# Side-chain swaps in an antibody Fv against a LysM domain

A lysine near the end of a helix, surrounded by antibody aromatics and an aspartate, marks this site on a LysM domain-containing protein from Asteraceae. Structures and binding outcomes here are all predictions, unsupported by affinity measurements.

Target sequence: MTTIEGRTVSLDFTIPVPFCSSVVGVKSGDTCFGIAQKFKMSSEFFDIINPNLNCNKLFIGEWICVDGL

Starting Fv: VH: QVQLVQSGAEVKKPGASVKVSCKASGYSGRPAAIHWVRQAPGQGLEWMGETVLKVPFSTYNEKFKGKATMTRDTSTSTAYMELSSLRSEDTAVYYCTIGFFGSFDENYWGQGTLVTVSS VL: DIVMTQTPLSLSVTPGQPASISCRSSQSLLYSDGDNFLEWYLQKPGQSPKLLIYKASNRASGVPDRFSGSGSGTGFTLKISRVEAEDVGVYYCFQWYGSDNTFGGGTKLEIK

The two are predicted to dock like this:
Amino acid sequence: MTTIEGRTVSLDFTIPVPFCSSVVGVKSGDTCFGIAQKFKMSSEFFDIINPNLNCNKLFIGEWICVDGL
Amino acid sequence: QVQLVQSGAEVKKPGASVKVSCKASGYSGRPAAIHWVRQAPGQGLEWMGETVLKVPFSTYNEKFKGKATMTRDTSTSTAYMELSSLRSEDTAVYYCTIGFFGSFDENYWGQGTLVTVSS
Amino acid sequence: DIVMTQTPLSLSVTPGQPASISCRSSQSLLYSDGDNFLEWYLQKPGQSPKLLIYKASNRASGVPDRFSGSGSGTGFTLKISRVEAEDVGVYYCFQWYGSDNTFGGGTKLEIK
């Protein structure tokens, strides 16, 4: 149980916590969709293993998870 | 060796459902999806969609949304595809193939499952 | 959907002679890293499809060197330098650039 702003917040332990076992660095011209397709993974799975990624603001060298869970 | 074994042939009447299985073995739990590919008699191949083996996520070709439901059982490493509201044009061989994420040269397919829909 | 158009629909080849199969896509399959998201498959009679070529030009493991792929963007070619009887079947190109993956219509290869 975690408290934020004086309120108790419970973590939902039924939701898997993603982890990453392999990363690549963003290169010029990359998009999230393109990287997912390059590695033959669904966009849904890509999003699950990259939960904090902002696909509208990718920067070169940014680490993107390409294998997890 | 990686091996995909599919359930046997099915004969169904229009309006029924069918569930085809695809059991994967020998892949050591590598991150992968099972893809489903259809081939109607005398016709080419059509990609239908995929399901991830480790988590319950499936992606469908728009043509088959609402017709096909793709699931899996992680404990048995088995993917399933259910076809609903069968019509005669659903008569086809249905293949499964495994795609390992980040791998490009691996070639593993199931033997195919014939589904025949007849009055 | 990305439409994949194969030509010819069929060809009949004398053993030992070359064969060439074309595949055109309705959109470029070339990714920014220089890879084309294009594969070639062979389905021999009564068998499941088998991968021949990945990323337009790379032979899959165990594929004889008489098979080669070339092309980029929207135009791709599969060549067999010397056709053998075991090469009989239907050849498919396949793209995985778009969100809905698609096969070409197939090209049947027969021995004359």
């Amino acid at each position: 149980m975690t408290t934020i702003e004086g309120r108790t917040v419970s973590l939902d332990f039924t939701i898997p916590v993603p982890f990453c076992s392999s990363v690549v660095g963003v290169k010029s011209g990359d998009t999230c969709f393109g990287i997912a397709q390059k590695f033959k993974m669904s966009s849904e799975f890509f999003d699950i293993i990259n939960p904090n990624l902002n696909c509208n603001k990718l920067f070169i060298g940014e680490w993107i998870c390409v294998d997890g869970l | 060796q990686v091996q995909l074994v599919q359930s046997g042939a099915e004969v169904k009447k229009p309006g029924a459902s069918v569930k085809v299985s695809c059991k994967a073995s020998g892949y050591s739990g590598r991150p992968a999806a099972i893809h489903w590919v259809r081939q109607a008699p005398g016709q080419g191949l059509e990609w239908m969609g995929e399901t991830v083996l480790k988590v319950p996520f499936s992606t469908y070709n728009e043509k088959f949304k609402g017709k096909a439901t793709m699931t899996r059982d992680t404990s048995t490493s088995t993917a399933y595809m259910e076809l609903s509201s069968l019509r005669s044009e659903d008569t086809a061989v249905y293949y499964c193939t495994i795609g390992f994420f980040g791998s490009f040269d691996e070639n593993y397919w199931g033997q195919g499952t014939l589904v025949t829909v007849s009055s | 959907d990305i439409v994949m158009t194969q030509t010819p629909l069929s060809l009949s080849v004398t053993p030992g002679q070359p064969a060439s199969i074309s595949c055109r896509s309705s959109q470029s399959l070339l990714y920014s890293d220089g890879d084309n998201f294009l594969e070639w498959y062979l389905q021999k009679p009564g068998q499941s499809p088998k991968l021949l070529i990945y990323k337009a030009s790379n032979r899959a493991s165990g594929v004889p060197d008489r098979f080669s792929g070339s092309g980029s963007g929207t135009g791709f070619t599969l060549k067999i330098s010397r056709v053998e009887a075991e090469d009989v079947g239907v050849y498919y190109c396949f793209q995985w650039y778009g969100s809905d993956n698609t096969f070409g219509g197939g090209t049947k290869l027969e021995i004359k």

Numbering is sequential along each chain. Every variant is built on, and compared with, the running best, initially the starting Fv.

## Heavy-chain V to W at position 52

Following V to W in CDR-H2, predicted binding is reduced. The valine packs against target F45, whereas the tryptophan variant cannot be placed reliably. The indole may be too bulky here, and the swap is dropped.

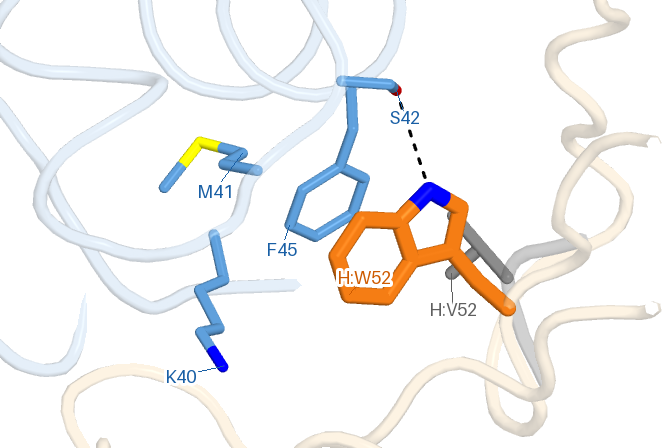
Heavy-chain V to W at position 52 near target M41, S42 and F45, with the old side chain gray, the new one orange and target residues blue. The close-ups each come from a single predicted structure, whose polar contacts are dashed; the description keeps to bonds found in a majority of the models.

## Heavy-chain T to I at position 59, light-chain S to G at position 99

The predicted call for these swaps, in CDR-H2 and CDR-L3, is weaker binding. Heavy-chain T59 hydrogen-bonds to target E44, and light-chain S99 touches target F33. Isoleucine lacks the hydroxyl and glycine any side chain, but the new pose is too uncertain to show which matters. Neither is kept.

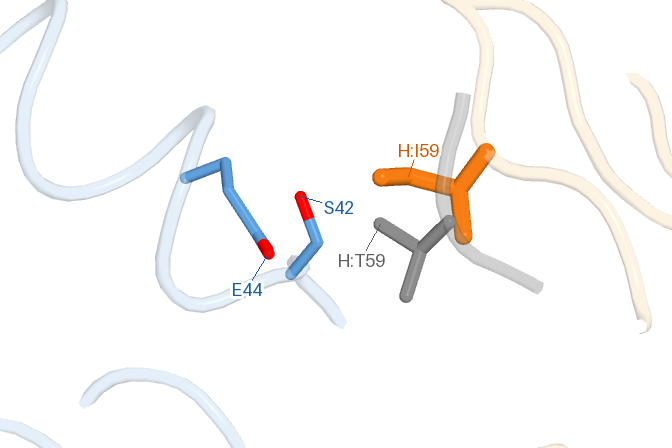
Heavy-chain T to I at position 59, beside target S42 and E44.

## Heavy-chain F to L at position 104, light-chain D to V at position 33

With these CDR-H3 and CDR-L1 swaps, the modelled interface binds worse. Both original residues lie against target K38, and the aspartate forms a salt bridge with it. Removing a ring and a countercharge plausibly leaves that lysine poorly partnered, though no dependable pose emerges. Both are discarded.

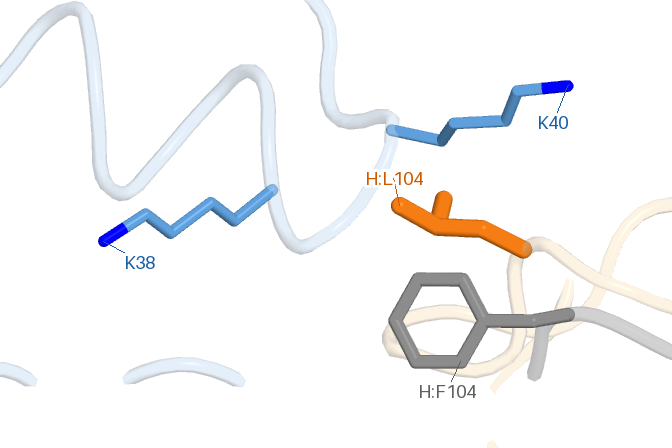
Heavy-chain F to L at position 104, beside target K38 and K40.

## Heavy-chain F to W at position 104

F to W in CDR-H3 yields a binder predicted to grip the target far more firmly. Phenylalanine only rests on target K38, while tryptophan hydrogen-bonds to that residue's backbone and covers target F39 and K40. A broader ring carrying an NH donor appears well suited to this helix end. The variant becomes the running best.

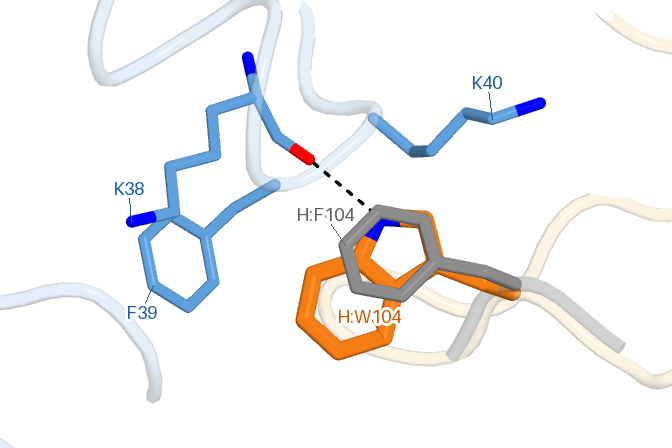
Heavy-chain F to W at position 104, with target K38, F39 and K40.

## Heavy-chain F to V at position 101

After F to V in CDR-H3, the binder is expected to bind much as before. Contact shrinks from target K40, M41 and F45 to M41 alone, while heavy-chain W104 picks up target K38. The large ring seems dispensable, but the running best stays unchanged.

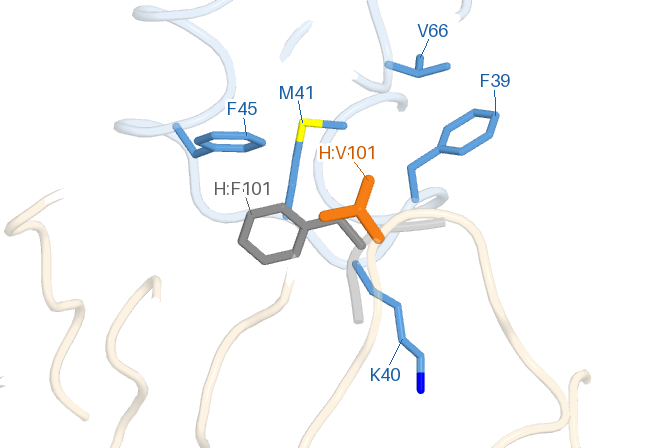
Heavy-chain F to V at position 101, with target K40, M41 and F45.

## Light-chain D to T at position 35

Following D to T in CDR-L1, predicted binding falls sharply. The aspartate only grazes target K38, and threonine makes no lasting contact. Light-chain S99 loses target F33 as heavy-chain V55 reaches target L69. These shifts hardly explain so large a drop, so the charge may attract the lysine or support the loop. Aspartate stays.

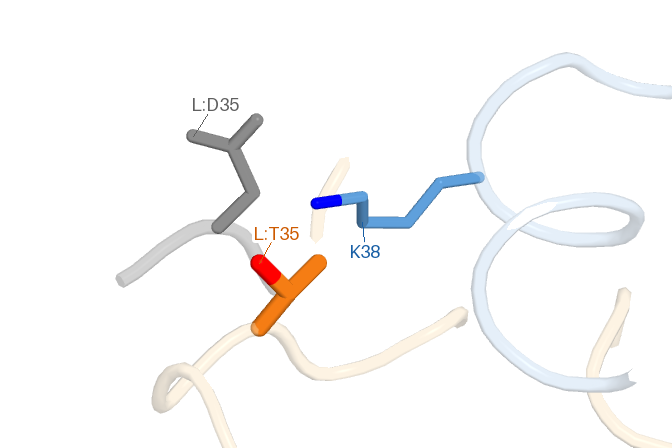
Light-chain D to T at position 35, near target K38.

## Heavy-chain S to T at position 28

The predicted call for S to T in CDR-H1 is little change in binding. Neither residue engages the target steadily, so the added methyl presumably has nothing to meet. Serine is retained.

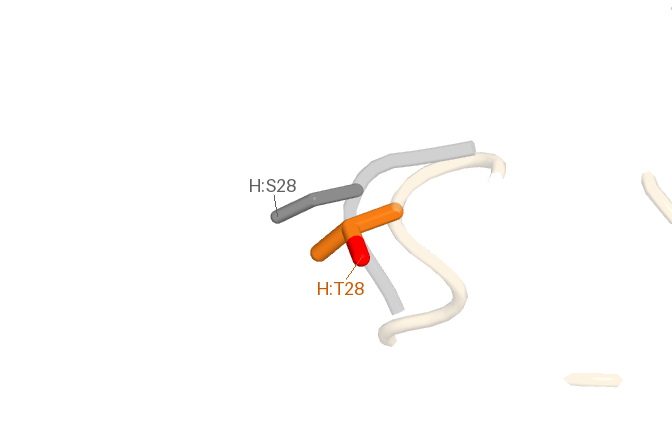
Heavy-chain S to T at position 28, with no target residue close enough to draw.

## Light-chain Y to S at position 97

For Y to S in CDR-L3, the modelled interface binds about as well. Both residues merely brush target F33 and Q37. Elsewhere, light-chain Y31 and G98 lose hydrogen bonds to target I35 and Q37, while new packing appears on target K38, M41 and L69. These changes may offset each other, and tyrosine stays.

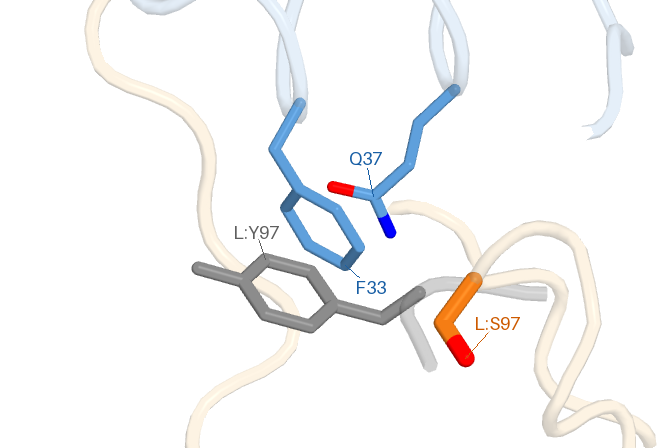
Light-chain Y to S at position 97 near target F33 and Q37, with the old binder overlaid on the new pose.

## Heavy-chain P to N at position 31

P to N in CDR-H1 gives a firmer predicted grip. Proline sits at the fringe of target F45, D67 and G68. Asparagine packs against F45 and hydrogen-bonds to D67 and the G68 backbone, suggesting that this polar strand edge rewards an amide. The swap is carried forward.

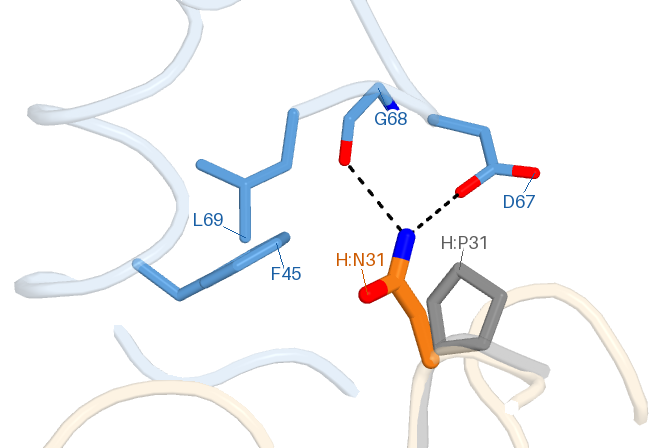
Heavy-chain P to N at position 31, with target F45, D67 and G68.

## Heavy-chain G to D at position 102

After G to D in CDR-H3, the binder is expected to bind more loosely. Glycine's main-chain hydrogen bond to the backbone of target F39 disappears, and the new carboxylate lies near target D67. The lost bond and charge repulsion probably both contribute. Glycine is retained.

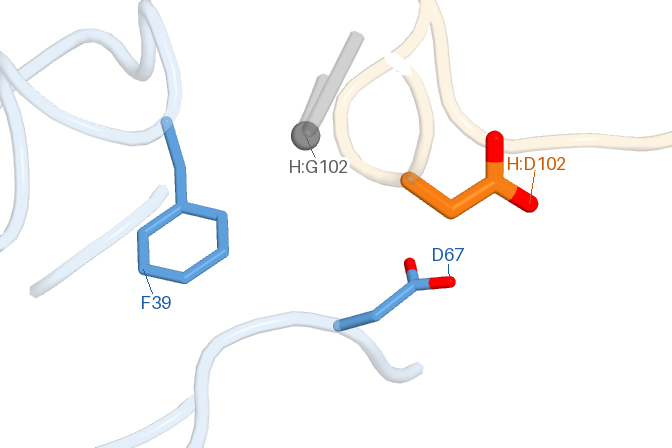
Heavy-chain G to D at position 102, with target F39 and D67.

## Heavy-chain V to P at position 55

Following V to P in CDR-H2, predicted binding is essentially unaltered. Proline largely gives up valine's packing on target F45, and heavy-chain K54 leaves target L69. These contacts seem to contribute little, and the swap is not adopted.

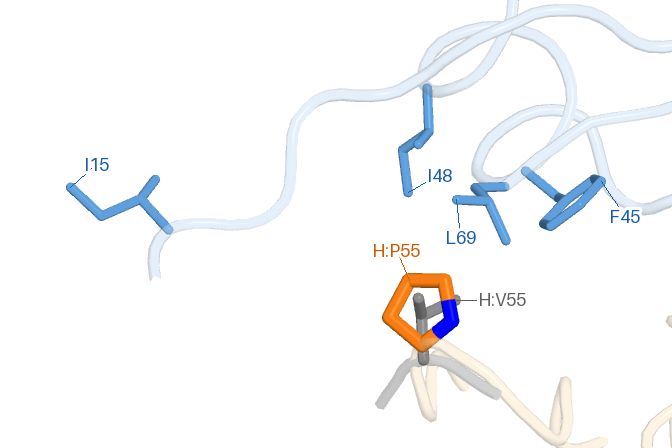
Heavy-chain V to P at position 55, near target F45, I48 and L69.

## Heavy-chain K to Q at position 54, light-chain S to R at position 32

The predicted call for these CDR-H2 and CDR-L1 swaps is much weaker binding. Glutamine keeps little of the lysine's contact with target L69. Arginine loses serine's hydrogen bond to the target G29 backbone and forms a salt bridge with target D30, but also presses against positively charged target K27. Repulsion may outweigh the bridge, although neither swap is tested alone. Both are dropped.

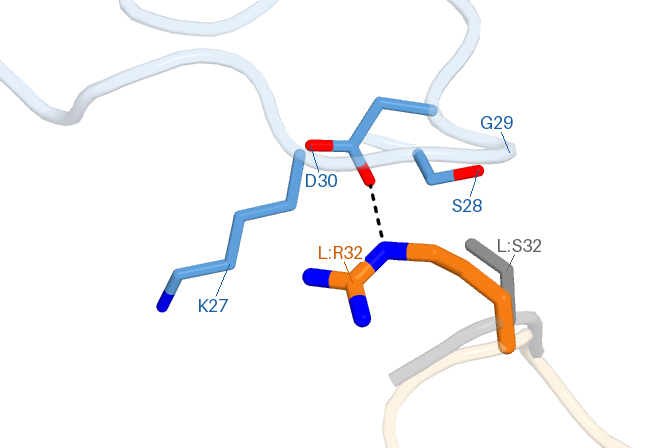
Light-chain S to R at position 32, with target K27, G29 and D30.

## Light-chain W to Y at position 96

For W to Y in CDR-L3, the modelled interface binds better. Tyrosine preserves the backbone hydrogen bond to target Q37 and the packing on target K40, and adds packing on Q37. Neighbors adjust, with light-chain D33 settling against target K38 and heavy-chain W104 shifting from K38 to target F39. The smaller ring may allow a closer fit, and it joins the running best.

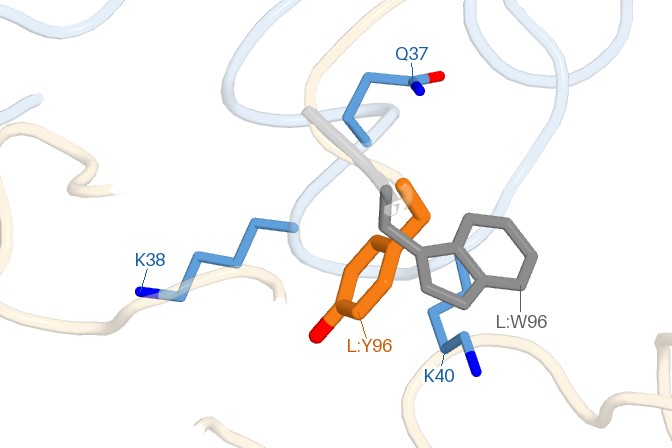
Light-chain W to Y at position 96, with target Q37, K38 and K40.

## Heavy-chain V to F at position 55

V to F in CDR-H2 leaves the predicted grip about as firm. Valine by now rests on target I48, while phenylalanine spans target F45, I48 and L69. The extra hydrophobic contact brings no evident gain, which, with the proline result, suggests a tolerant position. Valine stays.

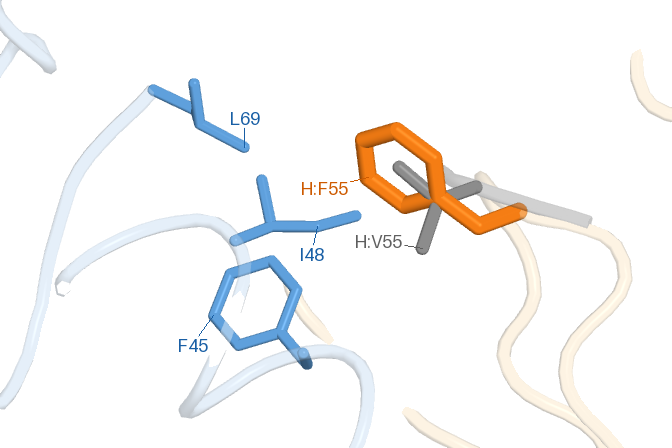
Heavy-chain V to F at position 55, with target F45, I48 and L69.

## Heavy-chain V to T at position 52 and G to F at position 102

After these CDR-H2 and CDR-H3 swaps, looser binding is expected. Threonine keeps target F45 and adds a hydrogen bond to target S42. Phenylalanine preserves the backbone bond to target F39 and packs on target F39, V66 and D67. However, heavy-chain K54 loses target L69, and light-chain G98 loses its bond to target Q37. The added bulk may displace the binder, but the two swaps cannot be separated. Neither is kept.

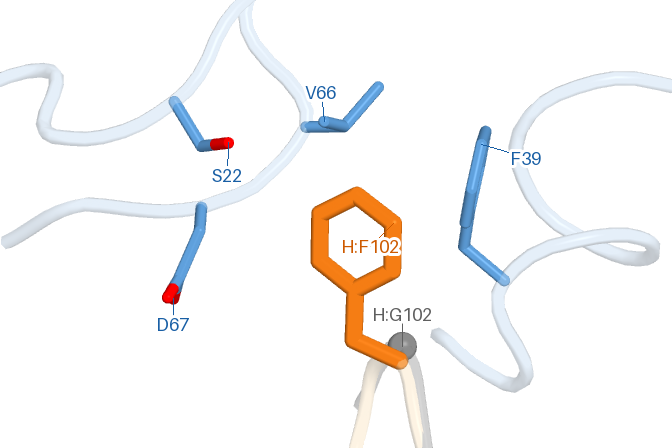
Heavy-chain G to F at position 102, with target F39, V66 and D67.

## Light-chain S to M at position 99

Following S to M in CDR-L3, predicted binding barely changes. Both residues lie against target F33, and the longer side chain finds no new partner. Serine remains.

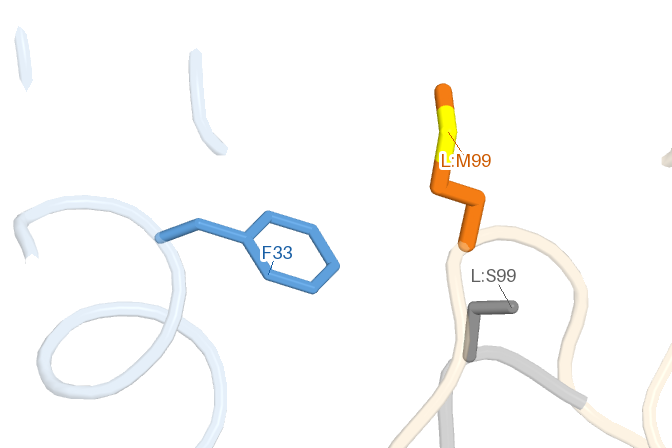
Light-chain S to M at position 99, beside target F33.

## Light-chain G to S at position 98

The predicted call for G to S in CDR-L3 is similar binding. The hydrogen bond to target Q37 comes from the binder's backbone, which probably explains why it survives a small side chain. Glycine is retained.

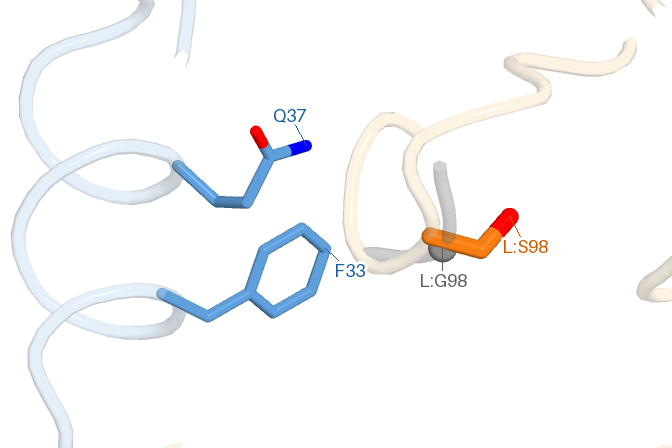
Light-chain G to S at position 98, near target F33 and Q37.

## Heavy-chain G to V at position 99 and F to V at position 101

With these CDR-H3 swaps, the modelled interface binds better. Heavy-chain V99 packs on target K40, where glycine had no steady contact. Heavy-chain V101 gives up K40, keeps target M41 and F45, and adds target D67. F to V alone was neutral in an earlier background, hinting that the gain needs V99, perhaps in combination. Both are carried forward.

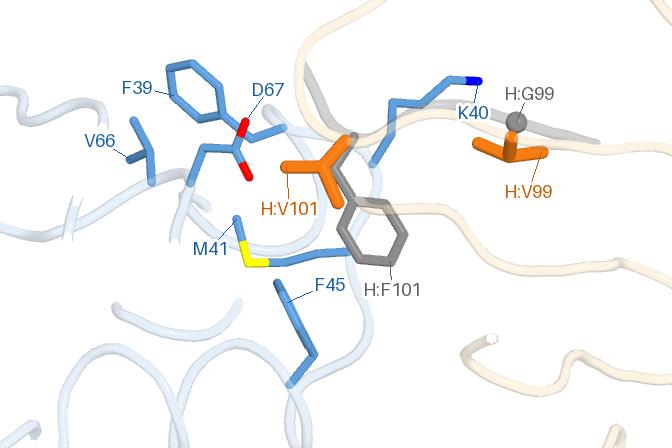
Heavy-chain G to V at position 99 and F to V at position 101, with target K40, M41, F45 and D67.

## The resulting design and the target's preferences

The overall best carries heavy-chain N31, V99, V101 and W104, plus light-chain Y96. Its modelled interface is confident, and it is predicted to bind far better than the starting Fv.

Final Fv: VH: QVQLVQSGAEVKKPGASVKVSCKASGYSGRNAAIHWVRQAPGQGLEWMGETVLKVPFSTYNEKFKGKATMTRDTSTSTAYMELSSLRSEDTAVYYCTIVFVGSWDENYWGQGTLVTVSS VL: DIVMTQTPLSLSVTPGQPASISCRSSQSLLYSDGDNFLEWYLQKPGQSPKLLIYKASNRASGVPDRFSGSGSGTGFTLKISRVEAEDVGVYYCFQYYGSDNTFGGGTKLEIK

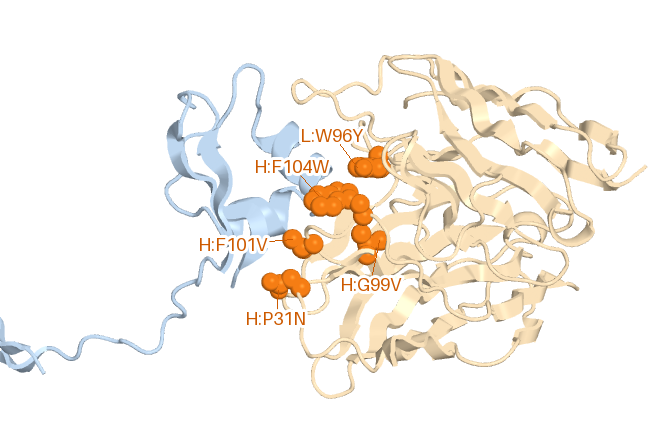
The final complex, with the target pale blue, the binder pale orange and side chains that differ from the start as orange spheres.

The predictions favor surrounding target Q37 through K40 with aromatics and acids. Heavy-chain W104 supplies a broad ring and a hydrogen bond, light-chain F37 and Y96 add packing, and light-chain D33 and E39 pair with target K38 and K40. Light-chain D35 is worth preserving despite its slight contact.

Compact valines at heavy-chain positions 52, 99 and 101 suit the surface formed by target K40, M41 and F45. The polar margins favor hydrogen bonding, with heavy-chain N31 at target D67 and G68, heavy-chain T59 at target E44, and light-chain Y31 and S32 at the target G29 to T31 loop. Heavy-chain G102 pairs with the target F39 backbone.

The predictions disfavor tryptophan at heavy-chain position 52 and an acid facing target D67. Less certainly, they argue against bulk at heavy-chain position 102 and positive charge beside target K27. Larger side chains at heavy-chain position 55 or light-chain positions 98 and 99 bring no predicted benefit.